# Reworking a nanobody on the helices of a Roseobacter NIPSNAP-family protein

The surface to cover is a patch formed by two helical stretches, part greasy and part charged. It belongs to a NIPSNAP family containing protein from Roseobacter, and the binder is a nanobody (VHH) that has to satisfy both characters at once. The calls of stronger or weaker below, like the structures, come from a computed prediction of the interface, not from an experiment.

Target: MITCTVRYEIDPAKLDAFERYARFWLYKIPAMGGTHHGYHMPHEGPNDIAYCHFSFPSLAAYEDYRARMWEDAECLAAYAFATETQCIRRYDRSFTRPVLDGKTPAELGLM

Starting nanobody: QVQLVESGGGLVQPGRSLRLSCAASGYKLSYIIPAWYRQAPGKQRELVASINIIGYERYADSVKGRFTISRDNGKNTVYLQMNSLKPEDTAVYYCNVRYGKYWGQGTQVTVSS

Computed backbone of the complex, before any changes:
């Protein structure tokens, strides 16, 4: 399993628009074969930084998801929404190997 | 707790129009995917229309071009404008704000000559 982490630099005047964008991906990524671990909005600290985490079984599965995403009318509409609202100033993607590997702590014998 | 109140149903002649409303309380409709479903007697409930969080609309083929879903975030209300109604549109119409886990009582739409 591989986890994508996205760090977003957002416009703090447009937190509502960004949260709507985030809520779209919360349902869409699972619908396209991923596992979403959530979005984290600014609360205390920087007022303009958010994170999300989601996983696919492999980098190959992620590549397939990206190709399908660019052909999907809803996904294209989500990118248009983000462009139109200007809620995202910049973002970075990174990929890590999750220690839980899609299991609970109990399934790993840690409880 | 999310409560959904459907309204606007009734008896109408073919070719006429109705507008259904779904008022929600306890939750922001702008943060979810509201949808209209319908169920005719003896049939399974079917998706009629949905509007996603960012405003992308989906329609069943049988209602494309005749029905329009919309959302007023200020009133926390979702609408279904139903034009050119046909007898096959007769059903109980349901508003759903989550993936089918919560169902209201619905509103009856009857289209007959």
């Amino acid at each position: 399993m591989i986890t994508c982490t996205v760090r977003y630099e957002i416009d703090p005047a447009k937190l509502d628009a960004f949260e709507r964008y985030a809520r779209f991906w919360l349902y869409k990524i699972p619908a396209m074969g991923g596992t979403h671990h959530g979005y984290h909005m600014p609360h205390e600290g920087p007022n303009d930084i958010a994170y999300c985490h989601f996983s696919f079984p492999s980098l190959a599965a992620y590549e397939d998801y990206r190709a399908r995403m660019w052909e999907d009318a809803e996904c294209l509409a989500a990118y248009a929404f983000a462009t139109e609202t200007q809620c995202i100033r910049r973002y970075d993607r990174s990929f890590t190997r999750p220690v839980l590997d899609g299991k609970t702590p109990a399934e790993l014998g840690l409880m | 707790q999310v409560q959904l109140v459907e309204s606007g149903g009734g008896l109408v002649q073919p070719g006429r129009s109705l507008r259904l409303s779904c008022a929600a309380s306890g939750y922001k409709l702008s943060y979810i995917i509201p949808a209209w479903y319908r169920q005719a007697p003896g049939k399974q409930r079917e998706l009629v229309a949905s509007i996603n969080i960012i405003g992308y609309e989906r329609y069943a083929d049988s209602v494309k071009g005749r029905f329009t879903i919309s959302r007023d975030n200020g009133k926390n209300t979702v609408y279904l404008q139903m034009n050119s109604l046909k007898p096959e549109d007769t059903a109980v119409y349901y508003c759903n704000v989550r993936y089918g886990k919560y169902w209201g009582q619905g509103t009856q739409v009857t289209v007959s000559s």

Numbers count straight along each chain, with no antibody numbering scheme. On the target, one helical stretch offers Glu19, Arg20, Tyr21, Arg23, Phe24 and Tyr27. The other offers Ala73, Glu74, Ala77, Ala78 and Phe81. The hydrophobic residues call for greasy side chains, while the arginines and glutamates call for opposite charges or hydrogen bonds.

The starting nanobody has no reliable predicted placement on this patch, so its contacts can't be read. In each round, changes are made to the parent, meaning the best design so far.

## The tips of CDR1 and CDR2

Round 1 changes two CDR2 residues of the binder, I53L and Y56W. The result is expected to be a weaker binder, so the starting design stays the parent. Neither version gives a dependable placement, so no contact explains the drop. Chemically, both changes are mild: Leu53 is still aliphatic and Trp56 is still aromatic, only larger.

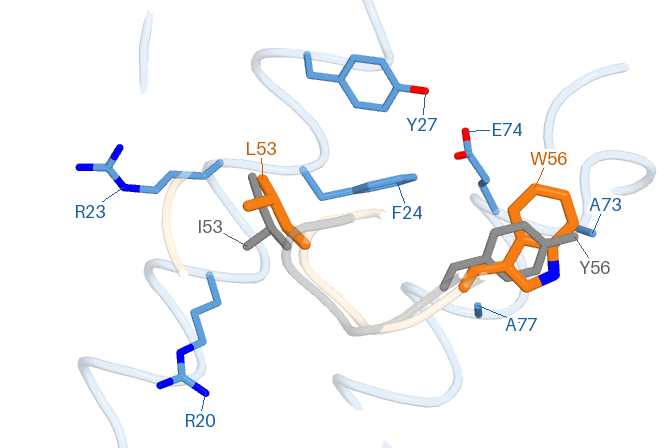
Close-up of I53L and Y56W, with the old side chains in gray, the new ones in orange and target residues including Arg23, Phe24, Glu74 and Ala77 in blue. These views use one predicted model apiece and draw its polar contacts as dashes; the text counts only contacts that most of the models share.

Round 2 pairs Y31F in CDR1 with R58D in CDR2. This too is expected to be a weaker binder, and the parent is unchanged. Y31F only removes a hydroxyl, whereas R58D turns a positive side chain negative. The charge reversal is the more drastic change and may be the costlier one, but again there is no trustworthy pose to check that against.

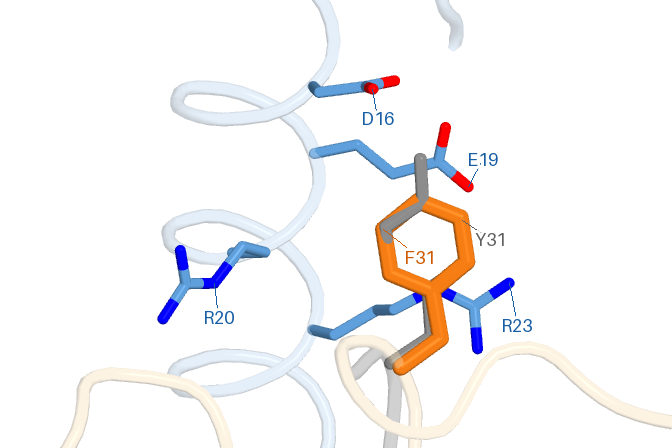
Close-up of Y31F, with target residues Asp16, Glu19, Arg20 and Arg23.

Round 3 makes three changes: Y31L in CDR1, plus I53V and R58K in CDR2. The triple variant is expected to be a stronger binder than the parent and replaces it. A readable interface now appears. Binder Leu31 lies against target Glu19 and Arg23, and its backbone hydrogen-bonds to Arg23. Val53 contacts Arg20, Arg23 and Phe24, with a backbone hydrogen bond to Arg20. Lys58 forms a salt bridge with Glu74. Opposite charges suit that last spot, but Arg58 was already positive, so charge alone can't account for the gain, and the three changes can't be separated.

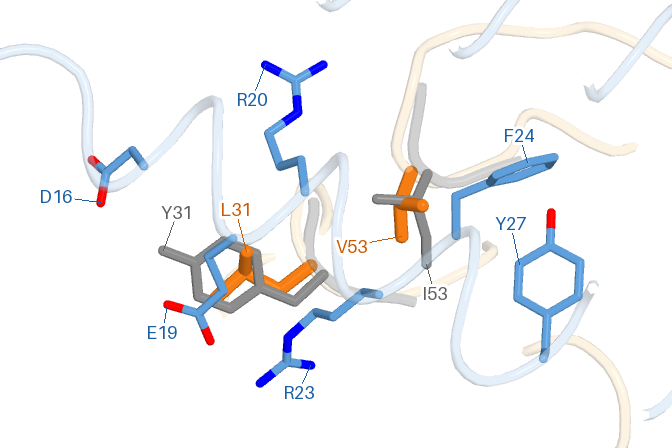
Close-up of Y31L and I53V, with target residues including Glu19, Arg20, Arg23 and Phe24.

Round 4 revisits the same three positions with L31Y, V53H and K58R, which puts the original residues back at 31 and 58. The outcome is expected to be a far weaker binder, and the parent from round 3 stands. The contacts of Leu31, Val53 and Lys58 can no longer be placed with any confidence. One plausible factor is His53, a more polar side chain where a small hydrophobic one had met target Phe24, although the other two changes may matter as much.

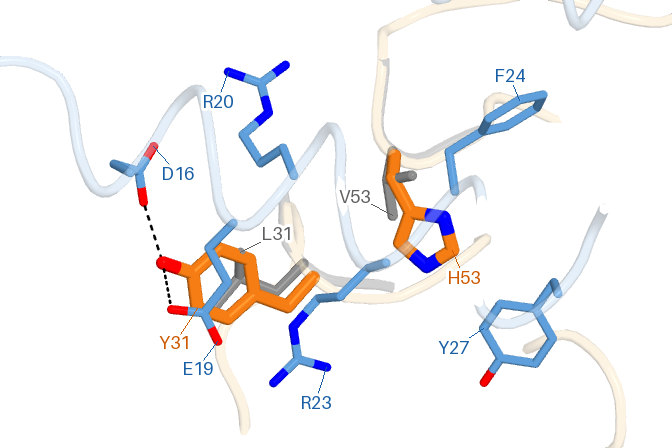
Close-up of L31Y and V53H, with target residues including Glu19, Arg20, Arg23 and Phe24.

## CDR2 against the second helix

Round 5 changes I54W and Y56V, both in CDR2. The pair is expected to be a far weaker binder, so the parent is kept. In the parent, binder Ile54 nestles among target Phe24, Ala77, Ala78 and Phe81, while Tyr56 covers Ala73, Glu74 and Ala77. With both replaced, the predicted placement falls apart. Tryptophan is probably too bulky for the space Ile54 fills, though the loss of the aromatic ring at 56 could contribute.

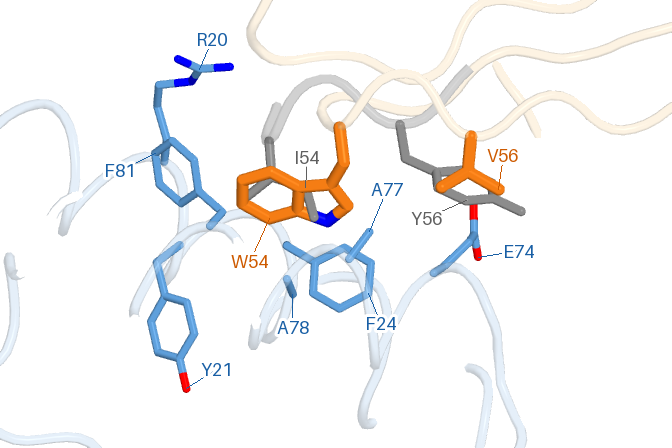
Close-up of I54W and Y56V, with target residues including Phe24, Ala77, Ala78 and Phe81.

Round 6 swaps one aliphatic side chain for another at two positions, L31I in CDR1 and I54L in CDR2. Despite how gentle that looks, the model expects a far weaker binder, and the parent does not move. Leu31 had been sitting on Glu19 and Arg23, and Ile54 in the greasy spot by Phe24 and Phe81; neither contact set survives as a confident prediction. Size and polarity hardly change here, so side-chain shape is the likeliest reason, and the contacts don't say at which position.

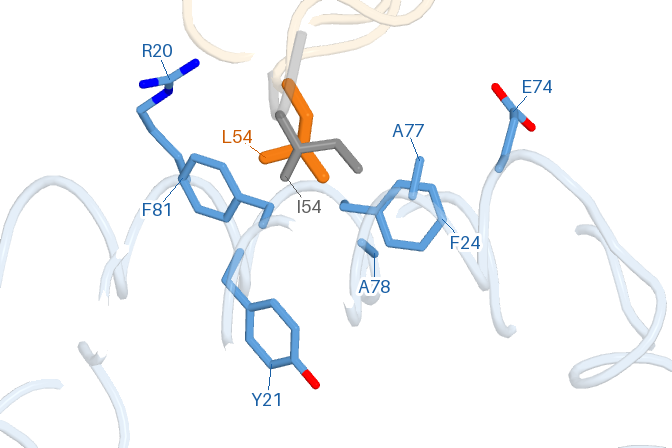
Close-up of I54L, with target residues including Phe24, Ala77, Ala78 and Phe81.

Round 7 puts tryptophan at both places, L31W and I54W. Once more the variant is expected to be a far weaker binder, and the round 3 design remains the parent. The contacts of Leu31 with target Glu19 and Arg23, and those of Ile54 with the alanines and phenylalanines, all lose their reliable placement. Excess bulk is a reasonable inference, but it can't be assigned to one of the two.

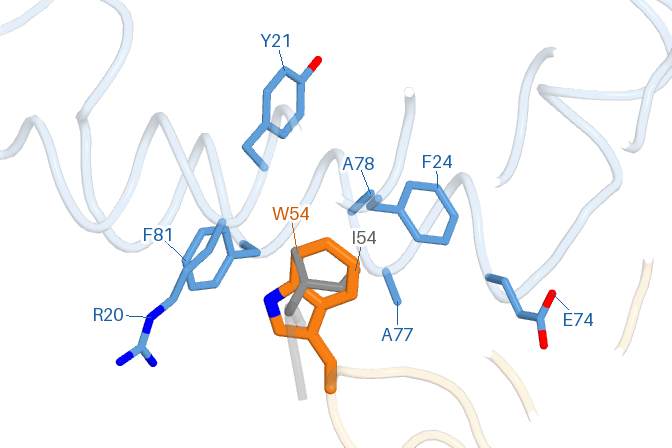
Close-up of I54W, with target residues including Phe24, Ala77, Ala78 and Phe81.

## The charged edge and CDR3

Round 8 combines G55D in CDR2 with Y99K in CDR3. Together they are expected to make a stronger binder, and both carry forward into the new parent. Gly55 had no lasting contact with the target, whereas Asp55 forms a salt bridge with target Arg20. Residue 99 has no steady contact before or after. The new pairing of opposite charges is the visible candidate for the gain, though a contribution from Lys99 can't be excluded.

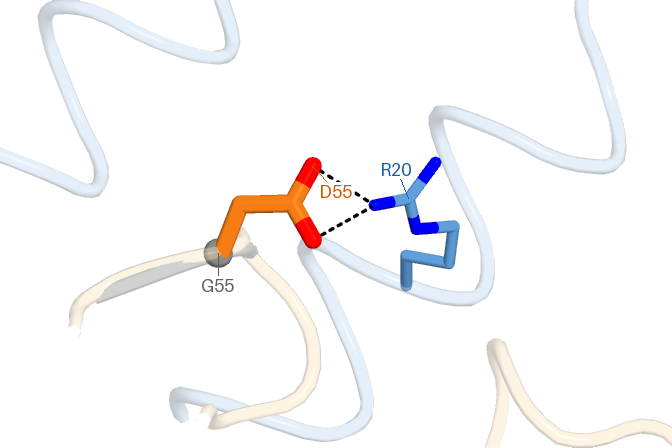
Close-up of G55D, with target residue Arg20.

## CDR1 and CDR2 across both helices

Round 9 makes two CDR1 changes, L31F and I33L. The variant is expected to bind about as well as the parent, which is therefore retained. Phe31 keeps the backbone hydrogen bond to target Arg23 and touches more of the helix, adding Asp16 and Arg20 to Glu19 and Arg23. Leu33, however, loses the contact that Ile33 made with target Tyr27. Perhaps the gain and the loss offset each other.

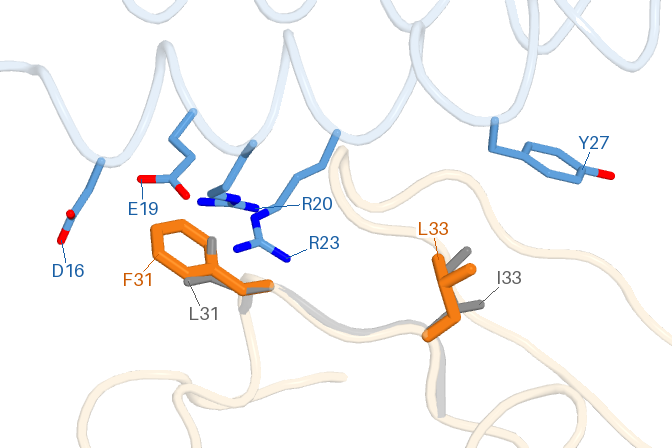
Close-up of L31F and I33L, with target residues including Asp16, Glu19, Arg23 and Tyr27.

Round 10 joins P34S in CDR1 to Y56F in CDR2. This version is expected to be a stronger binder and becomes the parent. Phe56 covers the same target residues as Tyr56 did, Ala73, Glu74 and Ala77, and position 34 has no steady contact either way. A salt bridge between binder Lys28 and target Asp16 even disappears. The contacts therefore don't explain the improvement.

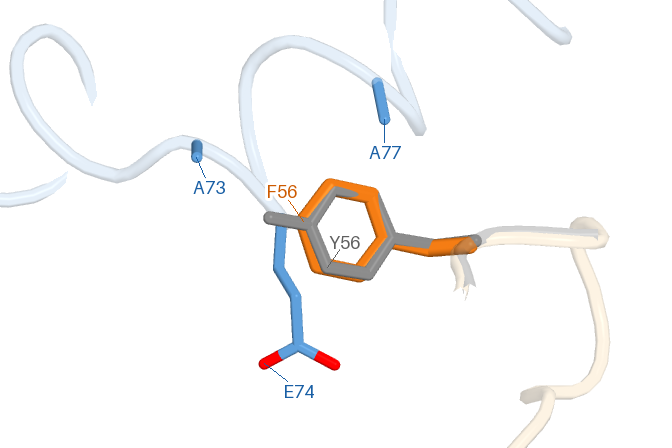
Close-up of Y56F, with target residues Ala73, Glu74 and Ala77.

Round 11 changes Y27H in CDR1 and N52D in CDR2. The prediction is a far weaker binder, and the parent holds. In the parent, the binder's Tyr27 hydrogen-bonds to target Arg23, while the binder's Asn52 hydrogen-bonds to the target's own Tyr27 and to Glu74. Neither replacement has a confident placement. Asp52 would bring a negative charge toward negative Glu74, a likely source of trouble, but Y27H may share the blame.

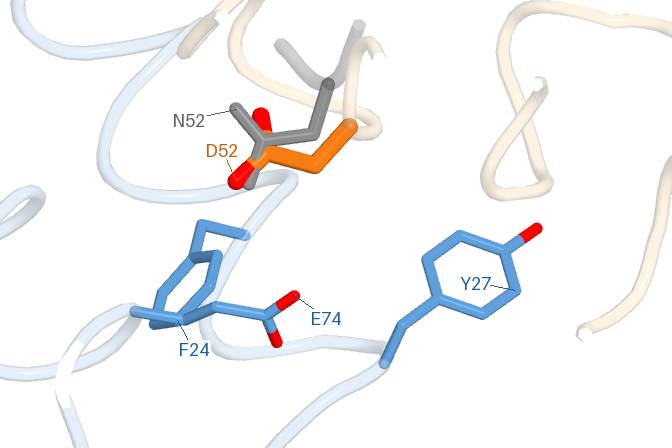
Close-up of N52D, with target residues Phe24, Tyr27 and Glu74.

Round 12 takes I32L in CDR1 and R98G in CDR3. The pair is expected to be a stronger binder than the parent, and both changes are kept. Ile32 had no steady partner on the target, and Leu32 only grazes Arg23. Residue 98 makes no lasting contact as arginine or as glycine. So little changes at the interface that the contacts leave this gain unexplained.

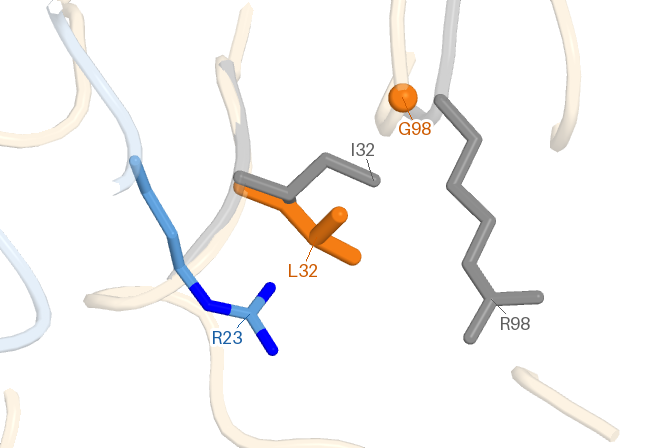
Close-up of I32L and R98G, with target residue Arg23.

Round 13 tries L31V in CDR1 alongside F56L in CDR2. It is expected to be a far weaker binder, leaving the parent from round 12 in place. Val31 retains its contacts with Glu19 and Arg23, including the backbone hydrogen bond. Leu56 still touches Glu74 but gives up Ala73 and Ala77. Nearby, Ser30 lets go of Arg20, and Lys58 no longer lies against Glu74. The losses suggest that a flat aromatic covers this surface better than leucine, without proving that 56 alone is responsible.

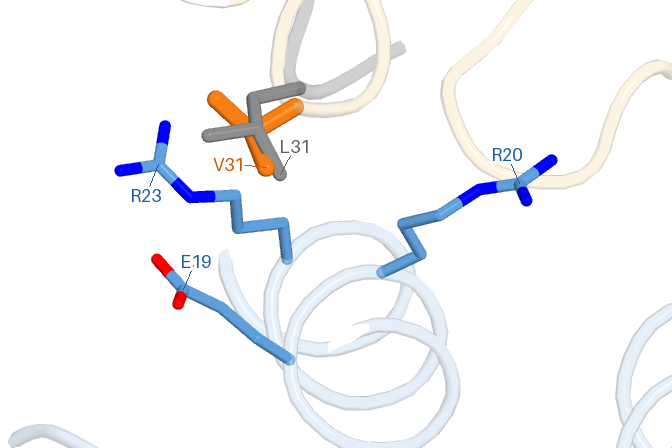
Close-up of L31V, with target residues Glu19, Arg20 and Arg23.

Round 14 has three changes: S30R in CDR1, with D55P and F56L in CDR2. A far weaker binder is expected, and the parent is untouched. Ser30 had rested on target Arg20, Asp55 had paired with that same arginine, and Phe56 had covered the alanines; none of these is placed reliably now. Adding a positive charge near Arg20 while removing the negative one is probably unfavorable, but the three effects stay entangled.

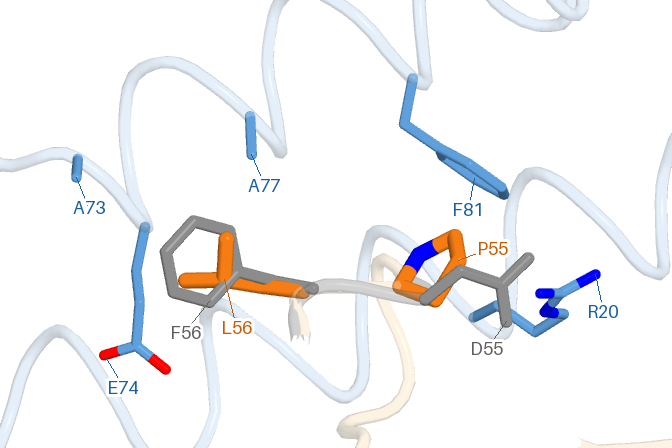
Close-up of F56L and D55P, with the variant laid onto the earlier design's pose and target residues including Arg20, Glu74 and Ala77.

Round 15 alters two CDR2 neighbors, D55W and F56G. The double variant is expected to be a far weaker binder, so nothing carries forward. The salt bridge from Asp55 to Arg20 and the cover that Phe56 gave to Ala73, Glu74 and Ala77 both drop out of confident prediction. Trp55 has no charge to offer the arginine and Gly56 has no side chain to cover the helix, so either could be the cause.

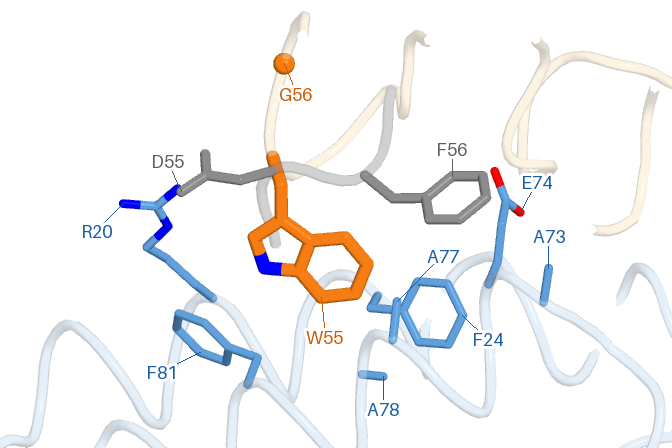
Close-up of D55W and F56G, with target residues including Arg20, Glu74, Ala77 and Phe81.

Round 16 returns to CDR1 with L31I and I33V. The new version is expected to be a weaker binder, by a smaller margin than in the previous round, and the parent stays. Ile31 keeps its contact with Arg23 but loses Glu19 and the backbone hydrogen bond. Val33 still meets target Tyr27, which binder Lys99 now touches as well. Meanwhile, the binder's Tyr27 loses its hydrogen bond to Arg23 and Ser30 leaves Arg20. Most of the visible damage is around 31, which hints that isoleucine's shape suits this spot less well than leucine's.

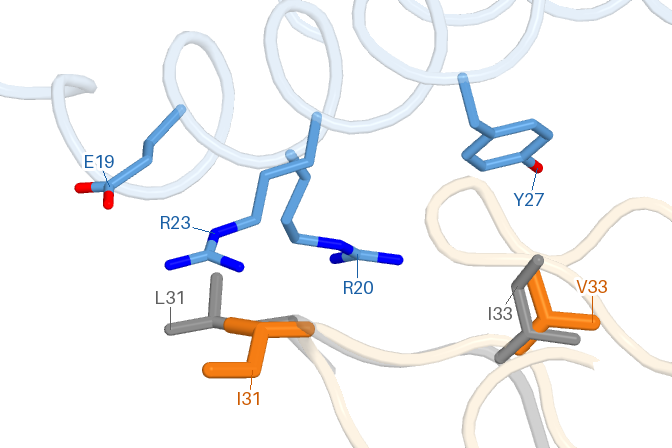
Close-up of L31I and I33V, with target residues Glu19, Arg20, Arg23 and Tyr27.

Round 17 brings Y27W in CDR1 together with V53D and F56Y in CDR2. The triple change is expected to be a far weaker binder, and the parent remains. Trp27 makes no steady contact, so the hydrogen bond to target Arg23 is gone. Asp53 keeps the backbone hydrogen bond to Arg20 and the contact with Arg23 but loses Phe24, which Ile54 also gives up. Ser30 and Leu31 lose ground on the first helix, while Tyr56 covers everything Phe56 did. A charged Asp53 is poor company for Phe24, one likely reason among several.

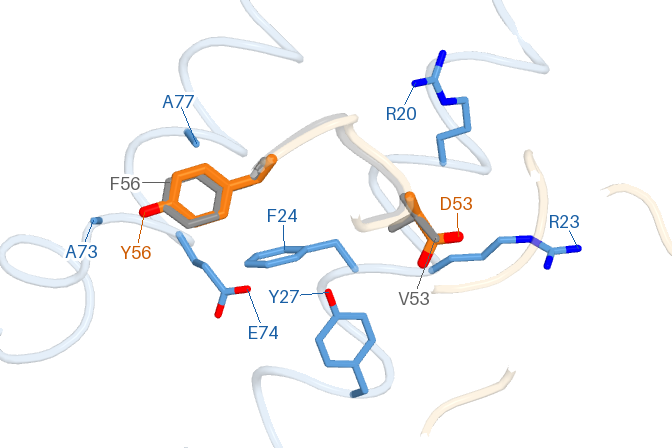
Close-up of V53D and F56Y, with target residues including Arg20, Arg23, Phe24 and Glu74.

Round 18 makes the changes L32Y in CDR1 and N52S in CDR2. They are expected to give a far weaker binder, and the parent is kept. Tyr32 grazes Arg23 just as Leu32 did. Ser52, in contrast, only brushes target Tyr27, where Asn52 had hydrogen-bonded to both Tyr27 and Glu74, and the binder's own Tyr27 loses its bond to Arg23. Serine is polar but shorter than asparagine, which may explain the lost reach.

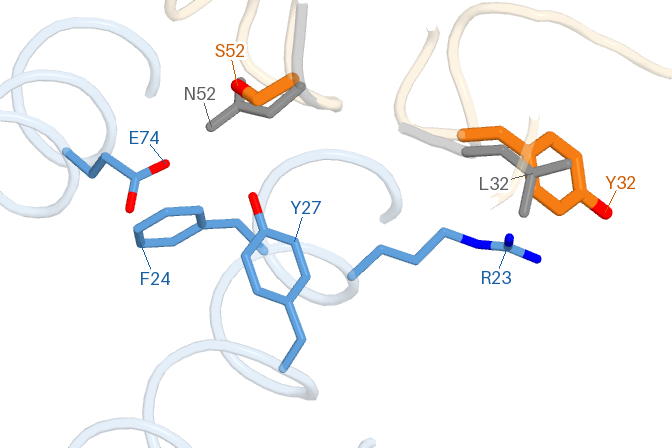
Close-up of N52S and L32Y, with target residues Arg23, Phe24, Tyr27 and Glu74.

## The design that comes out on top

The best design overall is the parent set in round 12. It is predicted to be a far stronger binder than the starting nanobody, with a confidently placed interface. It carries Y31L, I32L, P34S, I53V, G55D, Y56F, R58K, R98G and Y99K.

Final design: QVQLVESGGGLVQPGRSLRLSCAASGYKLSLLISAWYRQAPGKQRELVASINVIDFEKYADSVKGRFTISRDNGKNTVYLQMNSLKPEDTAVYYCNVGKGKYWGQGTQVTVSS

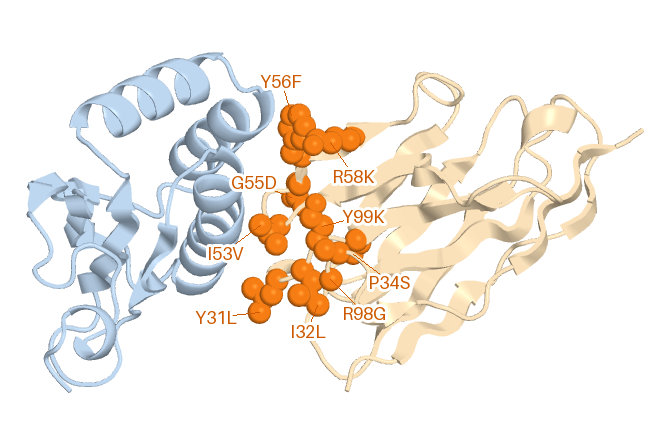
The whole final complex, with the target in pale blue, the binder in pale orange and the side chains that differ from the start as orange spheres.

## What this target wants from a binder

Every round mixes at least two changes, so these lessons are what the predictions favor, not isolated effects.

The greasy center wants aliphatic side chains of the right shape. Ile54 fills the space between Phe24, Ala77, Ala78 and Phe81, and the variants with tryptophan or leucine there are all predicted to be far weaker. Beside it, position 53 favors valine: leucine, histidine and aspartate appear only in variants that fall behind. At 56, an aromatic ring covers Ala73, Glu74 and Ala77. Phenylalanine is in the best design and tyrosine makes the same contacts, while leucine, valine and glycine occur only in much weaker predictions.

The charged rim wants opposites. Asp55 answers target Arg20, and Lys58 answers Glu74. Avoid adding positive charge near Arg20, since framework Arg71 already sits close to it as an unresolved like-charge neighbor. A negative residue at 52 or 58 would likewise face Glu74.

In CDR1, Leu31 is the favored anchor on Glu19 and Arg23. Phenylalanine comes out level when paired with I33L, whereas isoleucine, valine and tryptophan appear only in weaker combinations. Ile33 supplies a hydrophobic contact to target Tyr27, and valine can keep it. Polar reach matters too: the binder's Tyr27 and Asn52 hold hydrogen bonds that their tested replacements don't preserve in any confident prediction.

Finally, the changes at 32, 34, 98 and 99 travel with predicted gains that direct contacts don't explain. They are worth keeping in this design, but they make a weak basis for a general rule.